Mutations in an antibody Fv modelled against Vibrio HxsD

The binder covers a largely hydrophobic stretch of helix, edged with charged side chains, and an adjoining strand and loop on the His-Xaa-Ser system protein HxsD from Vibrio. The sequence used may represent a single domain. All structures and changes in binding described here come from calculation, not experiment.

Target: MCICNEEVEFDSRIFSKEAVLKACYDAALLATYEVRMTDGQIIVTFSPKSRDIASSDICDQIKTSVIDYQLREKIFEQTHNLKETLVKAALNEAGIK

Starting Fv: VH: QVQLVQSGAEVKKPGSSVKVSCKASGGTLYKYLVSWVRQAPGQGLEWMGWILQRIDLTNYAQKFQGRVIITADESSNTAYMELNSLKSEDTAVYYCAKIDLLHLFFKNVNPNEPPEIWGQGTMVTVSS VL: DIVLTQTPLSLPVSLGDQASISCRSSQSLEQPNRISFLHWYLQKPGQSPKLLIYKVSDRASGVPDRFSGSGSGTDFTLKISRVEAEDLGVYFCSQTTDILISTFGAGTKLELK

Predicted structure:
């Protein structure tokens, strides 16, 4: 039986490579993945591990998971910057660099 | 077809809290972004925050940080917005909206399904 | 921090007129692929907002083709080719460029002369 490779693309200026890699790692039971960068795109090529798993379902899961990881990154950045600012303020008050 | 039904109008005193519910029928809220927006009389729309229950993630507008709590309950398919320390300026209609992030970020999604569906609104009046 | 400015704030029309509503952003909404997350809503009296157009030009389900959106960068336009009675109400633009934060324009009231 022949299972053809499928491909999904992500804009690298909206989505981080890290979010894409984490999404693929989480979905490793469904397919094997290759991730490459080209011309402002992150390209994920996948081969399903089972004929019972539709390529559209894998694609939907990867897209959803990439969004989820990207949201987590944005919230972490927002919280981390505030935390860093508060730590810097406390260190300045105590006279420590 | 998904519909969002919100709890009824409320009259509150300054300093109290209100908790507005948003129940979905004909579909789940669990995997969608549920956004809360308010509209004071004669004013425009003001975003308050959102929840994505599937990954247990919330985000609040800075203006409401510390006063708003957005939650959701999967078993009842209901999202909630609680606003504390009410002031007369909080008199508004409060809306929930279900947002499909796949429509927002990717081509080749179902063009017949809108990315946003709104509840009917809940009037909250804050007066002494 | 993104401010959306709509003009006009009030737009009197006769039925059958063409209508045009402007939304200007304080910052470019253009993403690297020239996609802009700029949306249009209609709110009729006593009703919740209803999505008309998303991502500048994509019509929401059930929205007639007399509604069209265009624009890029900081300048966006909603057009109605022939105004019908059910089109009356307040139109507002919204942006979701940063998926963490949404903002809204103040609205444009489309009303009969």

The prefixes H: and L: mark the binder's heavy and light chains, each numbered sequentially, and unprefixed residues belong to the target. Initially, CDR-H2 lies against Asp68, Leu71, Arg72 and Ile75, while CDR-H3 covers Phe10, Ile14, Phe15, Lys63 and Ile67. CDR-L1 reaches Asp11 and Arg13, and CDR-L3 meets Leu71, Lys74 and Ile75. Each step modifies the best design so far and is compared with it.

Step 1. Mutating H:threonine 58 to phenylalanine and L:isoleucine 99 to threonine is predicted to be beneficial, and both mutations are carried forward. In CDR-L3, L:Ile99 lies against Leu71, whereas the smaller, polar L:Thr99 meets Lys74 and Ile75 and hydrogen-bonds to Gln78. In CDR-H2, H:Thr58 grazes Ile75 and H:Phe58 has no lasting contact. The binder shifts, so that H:Asn59 also bonds to Gln78 and H:Leu102 gains Thr64 and Ile67, while H:Phe105 leaves Ile14 and H:Phe106 leaves Phe10 and Phe15. The new hydrogen bonds may help, but neither mutation is tested alone.

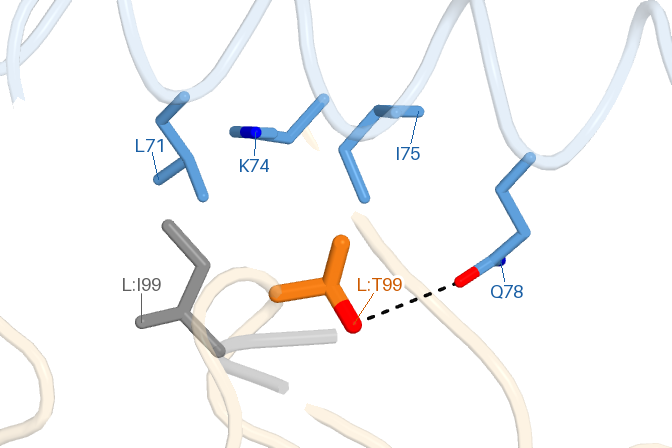
L:isoleucine 99 to threonine near Leu71, Lys74, Ile75 and Gln78, with the earlier binder superimposed on the new pose (old side chain gray, new orange, target blue). These views use one predicted model apiece and draw its polar contacts as dashes; the text follows the consensus of the predictions, so the two can differ.

Step 2. H:phenylalanine 105 to tyrosine with H:asparagine 108 to aspartate is predicted to be neutral and is not retained. In CDR-H3, H:Phe105 rests against Phe10, Phe15, Lys63 and Ile67, but the tyrosine holds no consistent contact. H:Asn108 lies on Asp11, which the like-charged aspartate only brushes. The contacts do not explain why these losses cost so little.

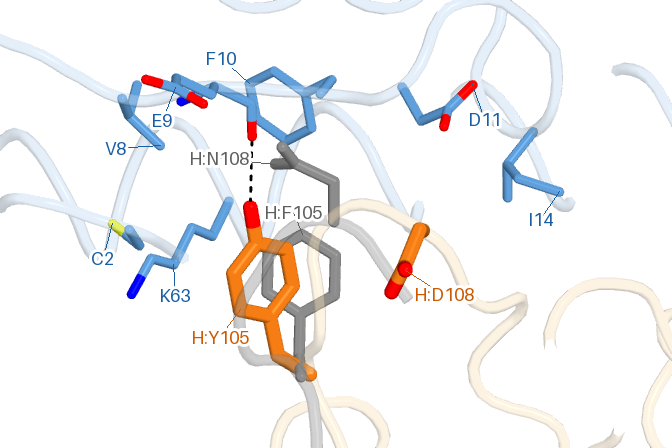
H:phenylalanine 105 to tyrosine and H:asparagine 108 to aspartate, with Phe10, Asp11, Ile14 and Lys63.

Step 3. With H:leucine 33 to phenylalanine and H:leucine 52 to methionine, predicted binding is much weaker, and both are discarded. H:Leu33 in CDR-H1 skims Leu71, and H:Leu52 in CDR-H2 skims Asp68 and Leu71. The variant cannot be placed reliably on the target. The leucines may help shape the loops, a role their slight contacts would not reveal.

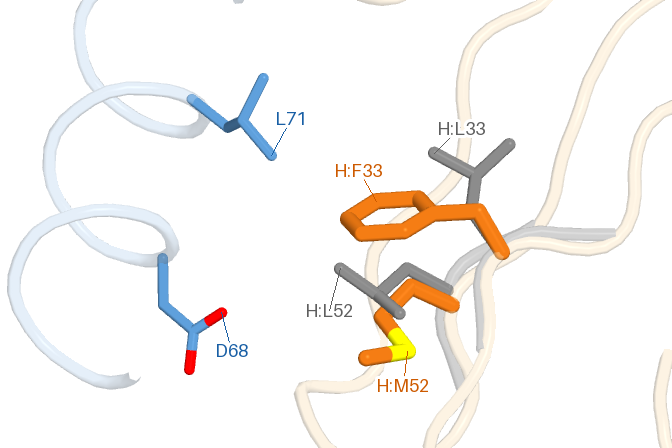
H:leucine 33 to phenylalanine and H:leucine 52 to methionine beside Asp68 and Leu71.

Step 4. The calculation strongly disfavors H:phenylalanine 105 to leucine with H:asparagine 108 to serine, and the pair is dropped. No dependable arrangement replaces the contacts of H:Phe105 around Phe15 and Ile67, or of H:Asn108 with Asp11. Since tyrosine is tolerated at H:105, an aromatic ring may matter more than hydrophobicity alone, although the serine could also be responsible.

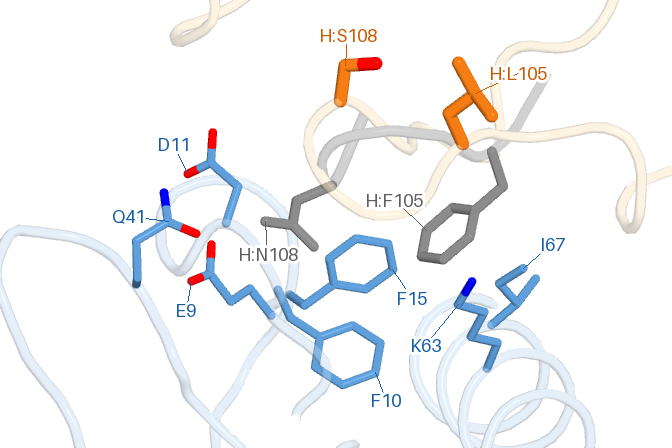
H:phenylalanine 105 to leucine and H:asparagine 108 to serine, with Phe10, Asp11, Phe15, Lys63 and Ile67.

Step 5. The variant carrying H:isoleucine 55 to tyrosine and H:asparagine 110 to phenylalanine underperforms greatly in silico and is set aside. H:Ile55 in CDR-H2 sits against Asp68 and Arg72, and H:Asn110 in CDR-H3 just reaches Ile14. Either ring might crowd its surroundings, but the variant's position is too uncertain to tell.

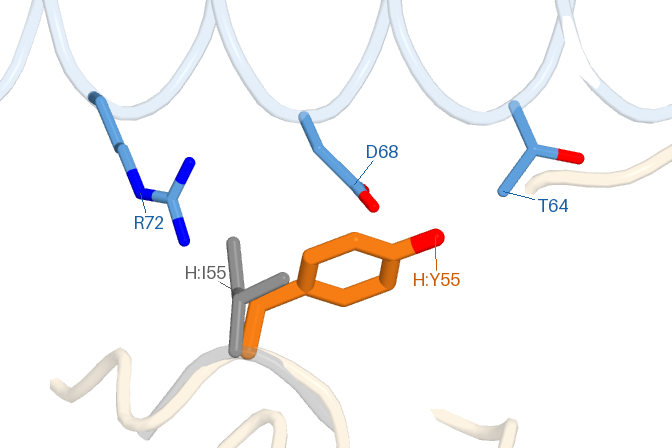
H:isoleucine 55 to tyrosine near Thr64, Asp68 and Arg72, with the variant overlaid on the earlier pose.

Step 6. H:arginine 54 to lysine with H:asparagine 110 to serine is predicted to be strongly deleterious, so neither is kept. H:Arg54 in CDR-H2 forms a salt bridge with Asp68, while H:Asn110 is peripheral. The modelled complex becomes unreliable even though lysine preserves the charge. Arginine's reach and its two-pronged pairing with a carboxylate may be needed, though the serine's effect cannot be separated.

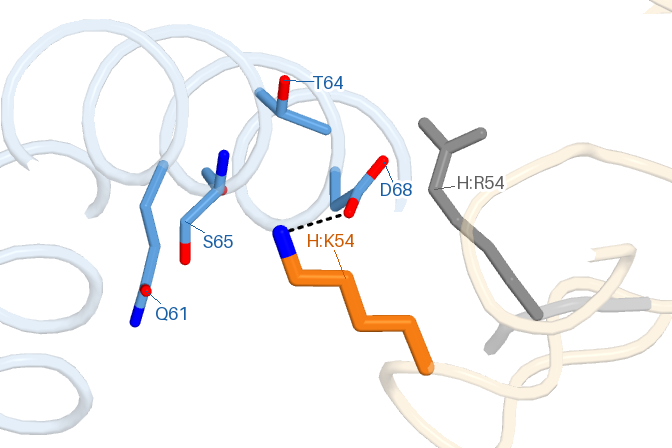
H:arginine 54 to lysine, with Gln61, Thr64, Ser65 and Asp68.

Step 7. Changing H:arginine 54 to leucine and H:leucine 57 to glutamate makes predicted binding far weaker, and the variant is rejected. No trustworthy pose emerges. Leucine cannot form the salt bridge to Asp68, and glutamate puts a charge where H:Leu57 of CDR-H2 covers Leu71, Arg72 and Ile75. Either mismatch could account for the loss.

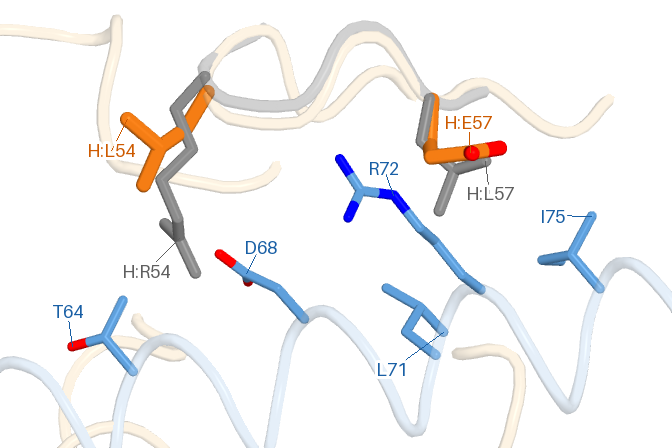
H:arginine 54 to leucine and H:leucine 57 to glutamate near Asp68, Leu71, Arg72 and Ile75, overlaid on the earlier pose.

Step 8. H:phenylalanine 105 to tyrosine, now with H:asparagine 108 to alanine, leaves predicted binding essentially unchanged, and the best design so far stands. Neither new residue stays in touch with the target, suggesting that the contact of H:Asn108 with Asp11 is dispensable. The tolerance of tyrosine, despite its lost packing, is again unexplained.

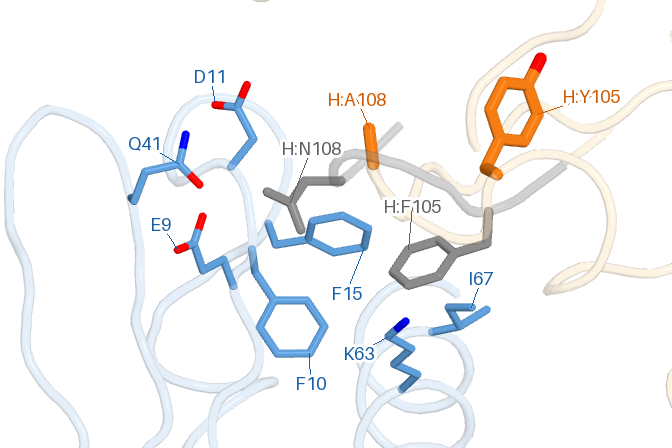
H:phenylalanine 105 to tyrosine and H:asparagine 108 to alanine, with Phe10, Asp11, Phe15, Lys63 and Ile67.

Step 9. H:leucine 52 to valine with H:leucine 101 to aspartate is heavily disfavored by the calculation and goes no further. The variant has no well-defined placement. Valine shortens a side chain lying near Asp68 and Leu71, while aspartate replaces the CDR-H3 leucine that covers Ile67. A carboxylate beside that nonpolar residue, close to the acidic Asp68, is plausibly costly.

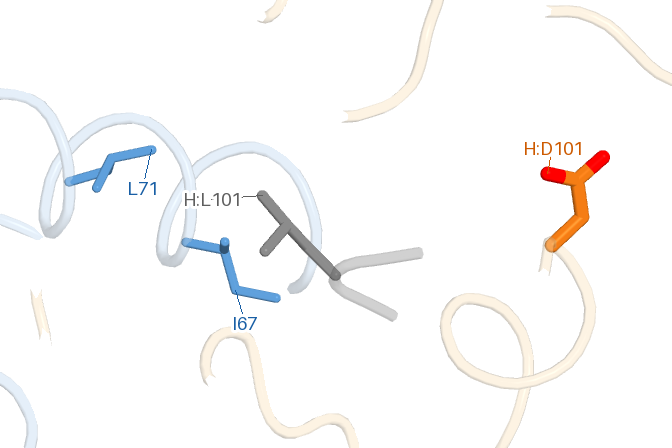
H:leucine 101 to aspartate near Ile67 and Leu71, overlaid on the earlier pose.

Step 10. Combining H:isoleucine 55 to glutamine with H:phenylalanine 105 to leucine underperforms by a wide margin in silico, and both are abandoned. How this variant sits is uncertain. Glutamine puts a flexible, polar group where H:Ile55 meets Asp68 and Arg72, and leucine again removes the ring that faces Phe10 and Phe15. The result echoes step 4 without isolating H:105.

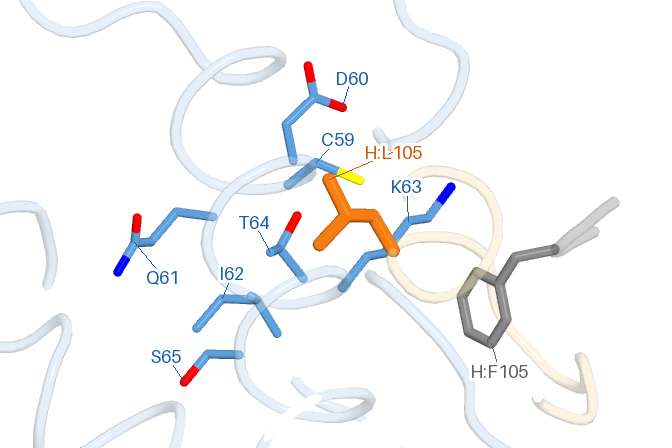
H:phenylalanine 105 to leucine near target residues Cys59 to Ser65, overlaid on the earlier pose.

Step 11. Predicted binding is far weaker with H:leucine 52 to tyrosine and L:aspartate 98 to glutamine, and neither is adopted. No convincing complex is obtained. L:Asp98 in CDR-L3 lies against Lys74 in a salt bridge that neutral glutamine cannot reproduce. Methionine, valine and tyrosine at H:52 all accompany large losses, hinting that leucine's shape matters there, though each comes with another mutation.

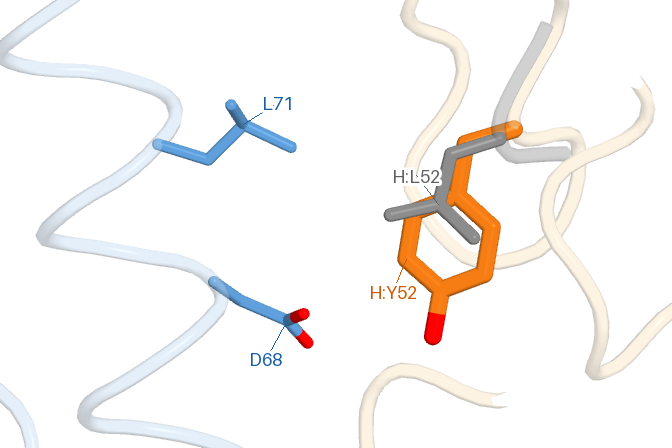
H:leucine 52 to tyrosine near Asp68 and Leu71, overlaid on the earlier pose.

Step 12. H:leucine 102 to serine with H:asparagine 110 to methionine is predicted to be deleterious and is not retained. H:Leu102 in CDR-H3 spans Lys63, Thr64 and Ile67, whereas the short serine has no persistent contact. H:Met110 settles onto Ile14, which the asparagine only skims, but this apparently fails to offset the packing lost on the helix.

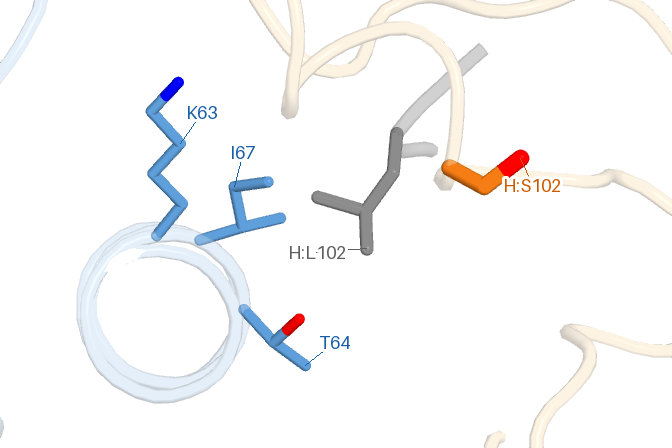
H:leucine 102 to serine, with Lys63, Thr64 and Ile67.

Step 13. The calculation disfavors H:leucine 101 to arginine with L:asparagine 33 to alanine, and the pair is dropped. H:Arg101 keeps the leucine's contact with Ile67, hydrogen-bonds to that residue's backbone, reaches Leu71 and forms a salt bridge with Asp68. In CDR-L1, L:Ala33 loses the asparagine's contact with Ile14. That loss, or the cost of burying a charge, may outweigh the added interactions.

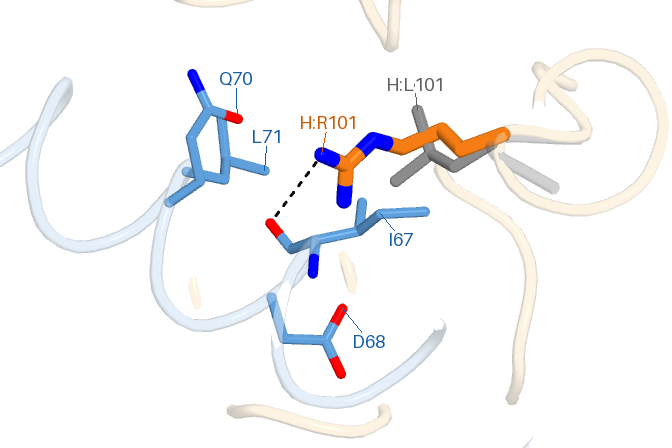
H:leucine 101 to arginine, with Ile67, Asp68, Gln70 and Leu71.

Step 14. H:asparagine 110 to aspartate with H:proline 114 to aspartate greatly outperforms the best design so far in silico and replaces it. Neither CDR-H3 aspartate holds a contact with the target, although H:Asn110 brushes Ile14 beforehand. The binder shifts, and H:Phe105 regains Ile14 while H:Phe106 regains Phe10 and Phe15. Meanwhile, H:Trp50 leaves Leu71 and H:Leu102 leaves Thr64 and Ile67. The effect therefore seems indirect, perhaps through a loop conformation that seats the rings better, and cannot be assigned to either mutation.

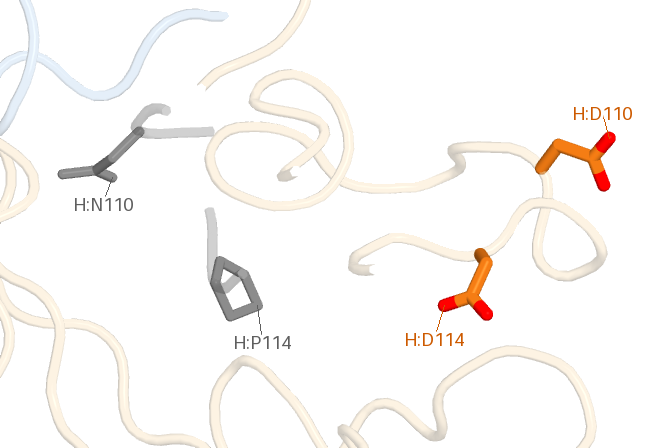
H:asparagine 110 to aspartate and H:proline 114 to aspartate, with the earlier binder superimposed on the new pose and no target residue near enough to draw.

Step 15. H:phenylalanine 106 to tryptophan with L:threonine 99 to tyrosine is predicted to be highly deleterious, and both are discarded. H:Trp106 keeps Phe10 and Lys63 but loses Phe15 and Ile67. L:Thr99 now touches only Lys74, and tyrosine adds Gln70, Leu71 and a hydrogen bond to the Ile14 backbone. Elsewhere, packing is lost between H:Arg54 and Asp68, L:Ile35 and Arg13, and L:Leu100 and Leu71. The larger rings may prevent a close overall fit.

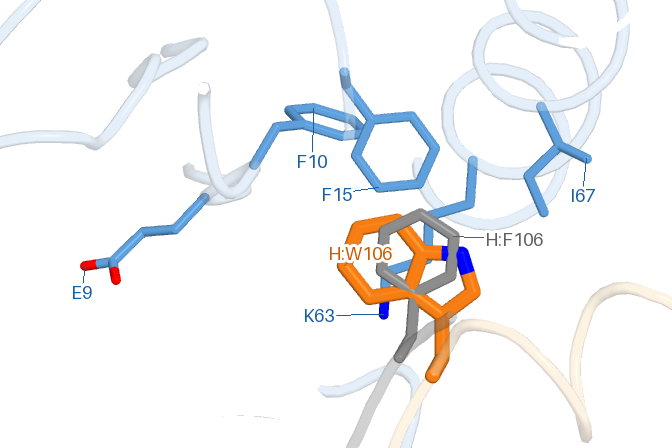
H:phenylalanine 106 to tryptophan, with Phe10, Phe15, Lys63 and Ile67.

Step 16. With L:phenylalanine 37 to tyrosine and L:threonine 99 to leucine, predicted binding is much weaker, so neither is kept. L:Phe37 in CDR-L1 rests on Ile14, which tyrosine hardly reaches. L:Leu99 extends beyond Lys74 to Ile75 and Gln78. Although L:Asn33 gains Ile14, both H:Phe105 and L:Ile35 lose it, and L:Ile35 also leaves Arg13. Poorer hydrophobic cover of this target loop is a plausible cause.

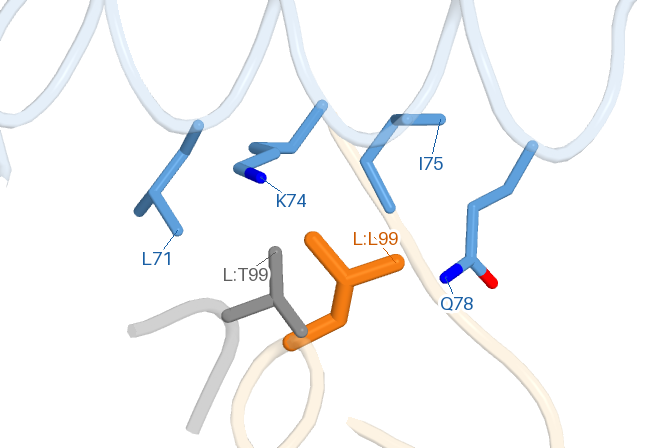
L:threonine 99 to leucine, with Leu71, Lys74, Ile75 and Gln78.

Step 17. H:phenylalanine 106 to tyrosine with L:leucine 100 to arginine underperforms in silico and is rejected. H:Tyr106 preserves the phenylalanine's contacts and adds a hydrogen bond to the Lys63 backbone. In CDR-L3, L:Arg100 trades Leu71 for Lys74 and Ile75 and hydrogen-bonds to Gln78. L:Thr99 moves from Lys74 to Leu71, while L:Asn33 and L:Asp98 engage Lys74. Packing of H:Arg54 on Asp68 and H:Leu102 on Lys63 is lost. These losses, or a positive charge beside Lys74, may outweigh the new bonds.

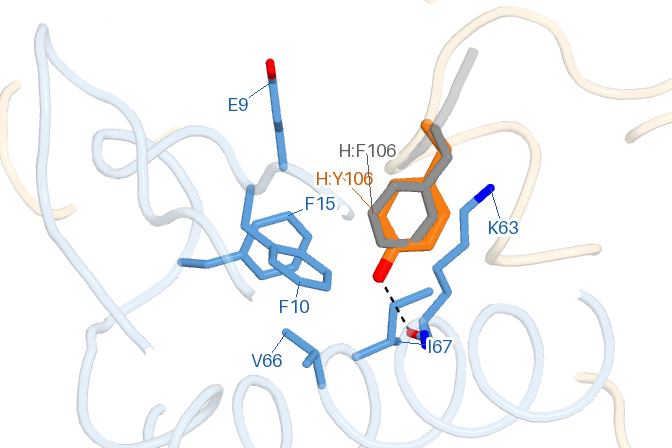
H:phenylalanine 106 to tyrosine, with Phe10, Phe15, Lys63, Val66 and Ile67.

The best design overall is that of step 14, which carries H:Phe58, H:Asp110, H:Asp114 and L:Thr99. Its interface is modelled with confidence, and its predicted binding is much stronger than that of the starting Fv.

Final Fv: VH: QVQLVQSGAEVKKPGSSVKVSCKASGGTLYKYLVSWVRQAPGQGLEWMGWILQRIDLFNYAQKFQGRVIITADESSNTAYMELNSLKSEDTAVYYCAKIDLLHLFFKNVDPNEDPEIWGQGTMVTVSS VL: DIVLTQTPLSLPVSLGDQASISCRSSQSLEQPNRISFLHWYLQKPGQSPKLLIYKVSDRASGVPDRFSGSGSGTDFTLKISRVEAEDLGVYFCSQTTDTLISTFGAGTKLELK

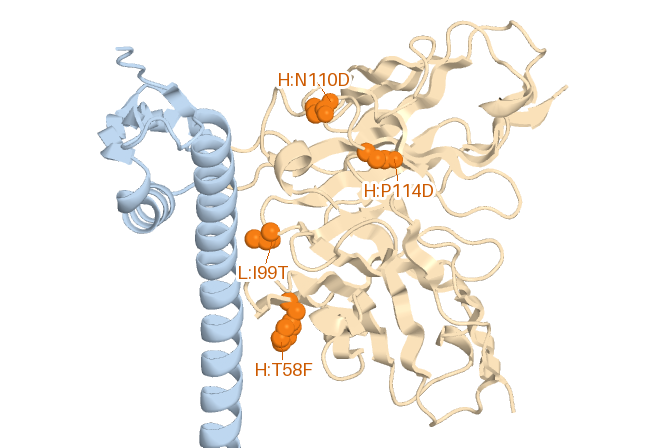
The final complex, with the target pale blue, the binder pale orange and side chains that differ from the start as orange spheres.

The predictions favor a mainly hydrophobic interface with a few polar anchors, though the paired mutations make individual preferences tentative. The patch formed by Phe10, Ile14, Phe15, Lys63 and Ile67 suits phenylalanine at H:105 and H:106, with tyrosine tolerated at H:105. L:Ile35 and L:Phe37 complete the cover of Ile14. Along the helix, aliphatic side chains are favored at H:55, H:57, H:101, H:102 and L:100, with H:Trp50 against Ile75. H:Arg54 pairs with Asp68, H:Asn59 bonds to Gln78, and threonine fares better at L:99 than the larger residues tried. Away from direct contact, aspartates at H:110 and H:114 are favored together.

The calculations argue against replacing H:Arg54 or H:Leu52, putting leucine at H:105 or tryptophan at H:106, and introducing charge at H:57, H:101 or L:100. Extra hydrogen bonds or salt bridges do not ensure stronger predicted binding when existing packing is lost.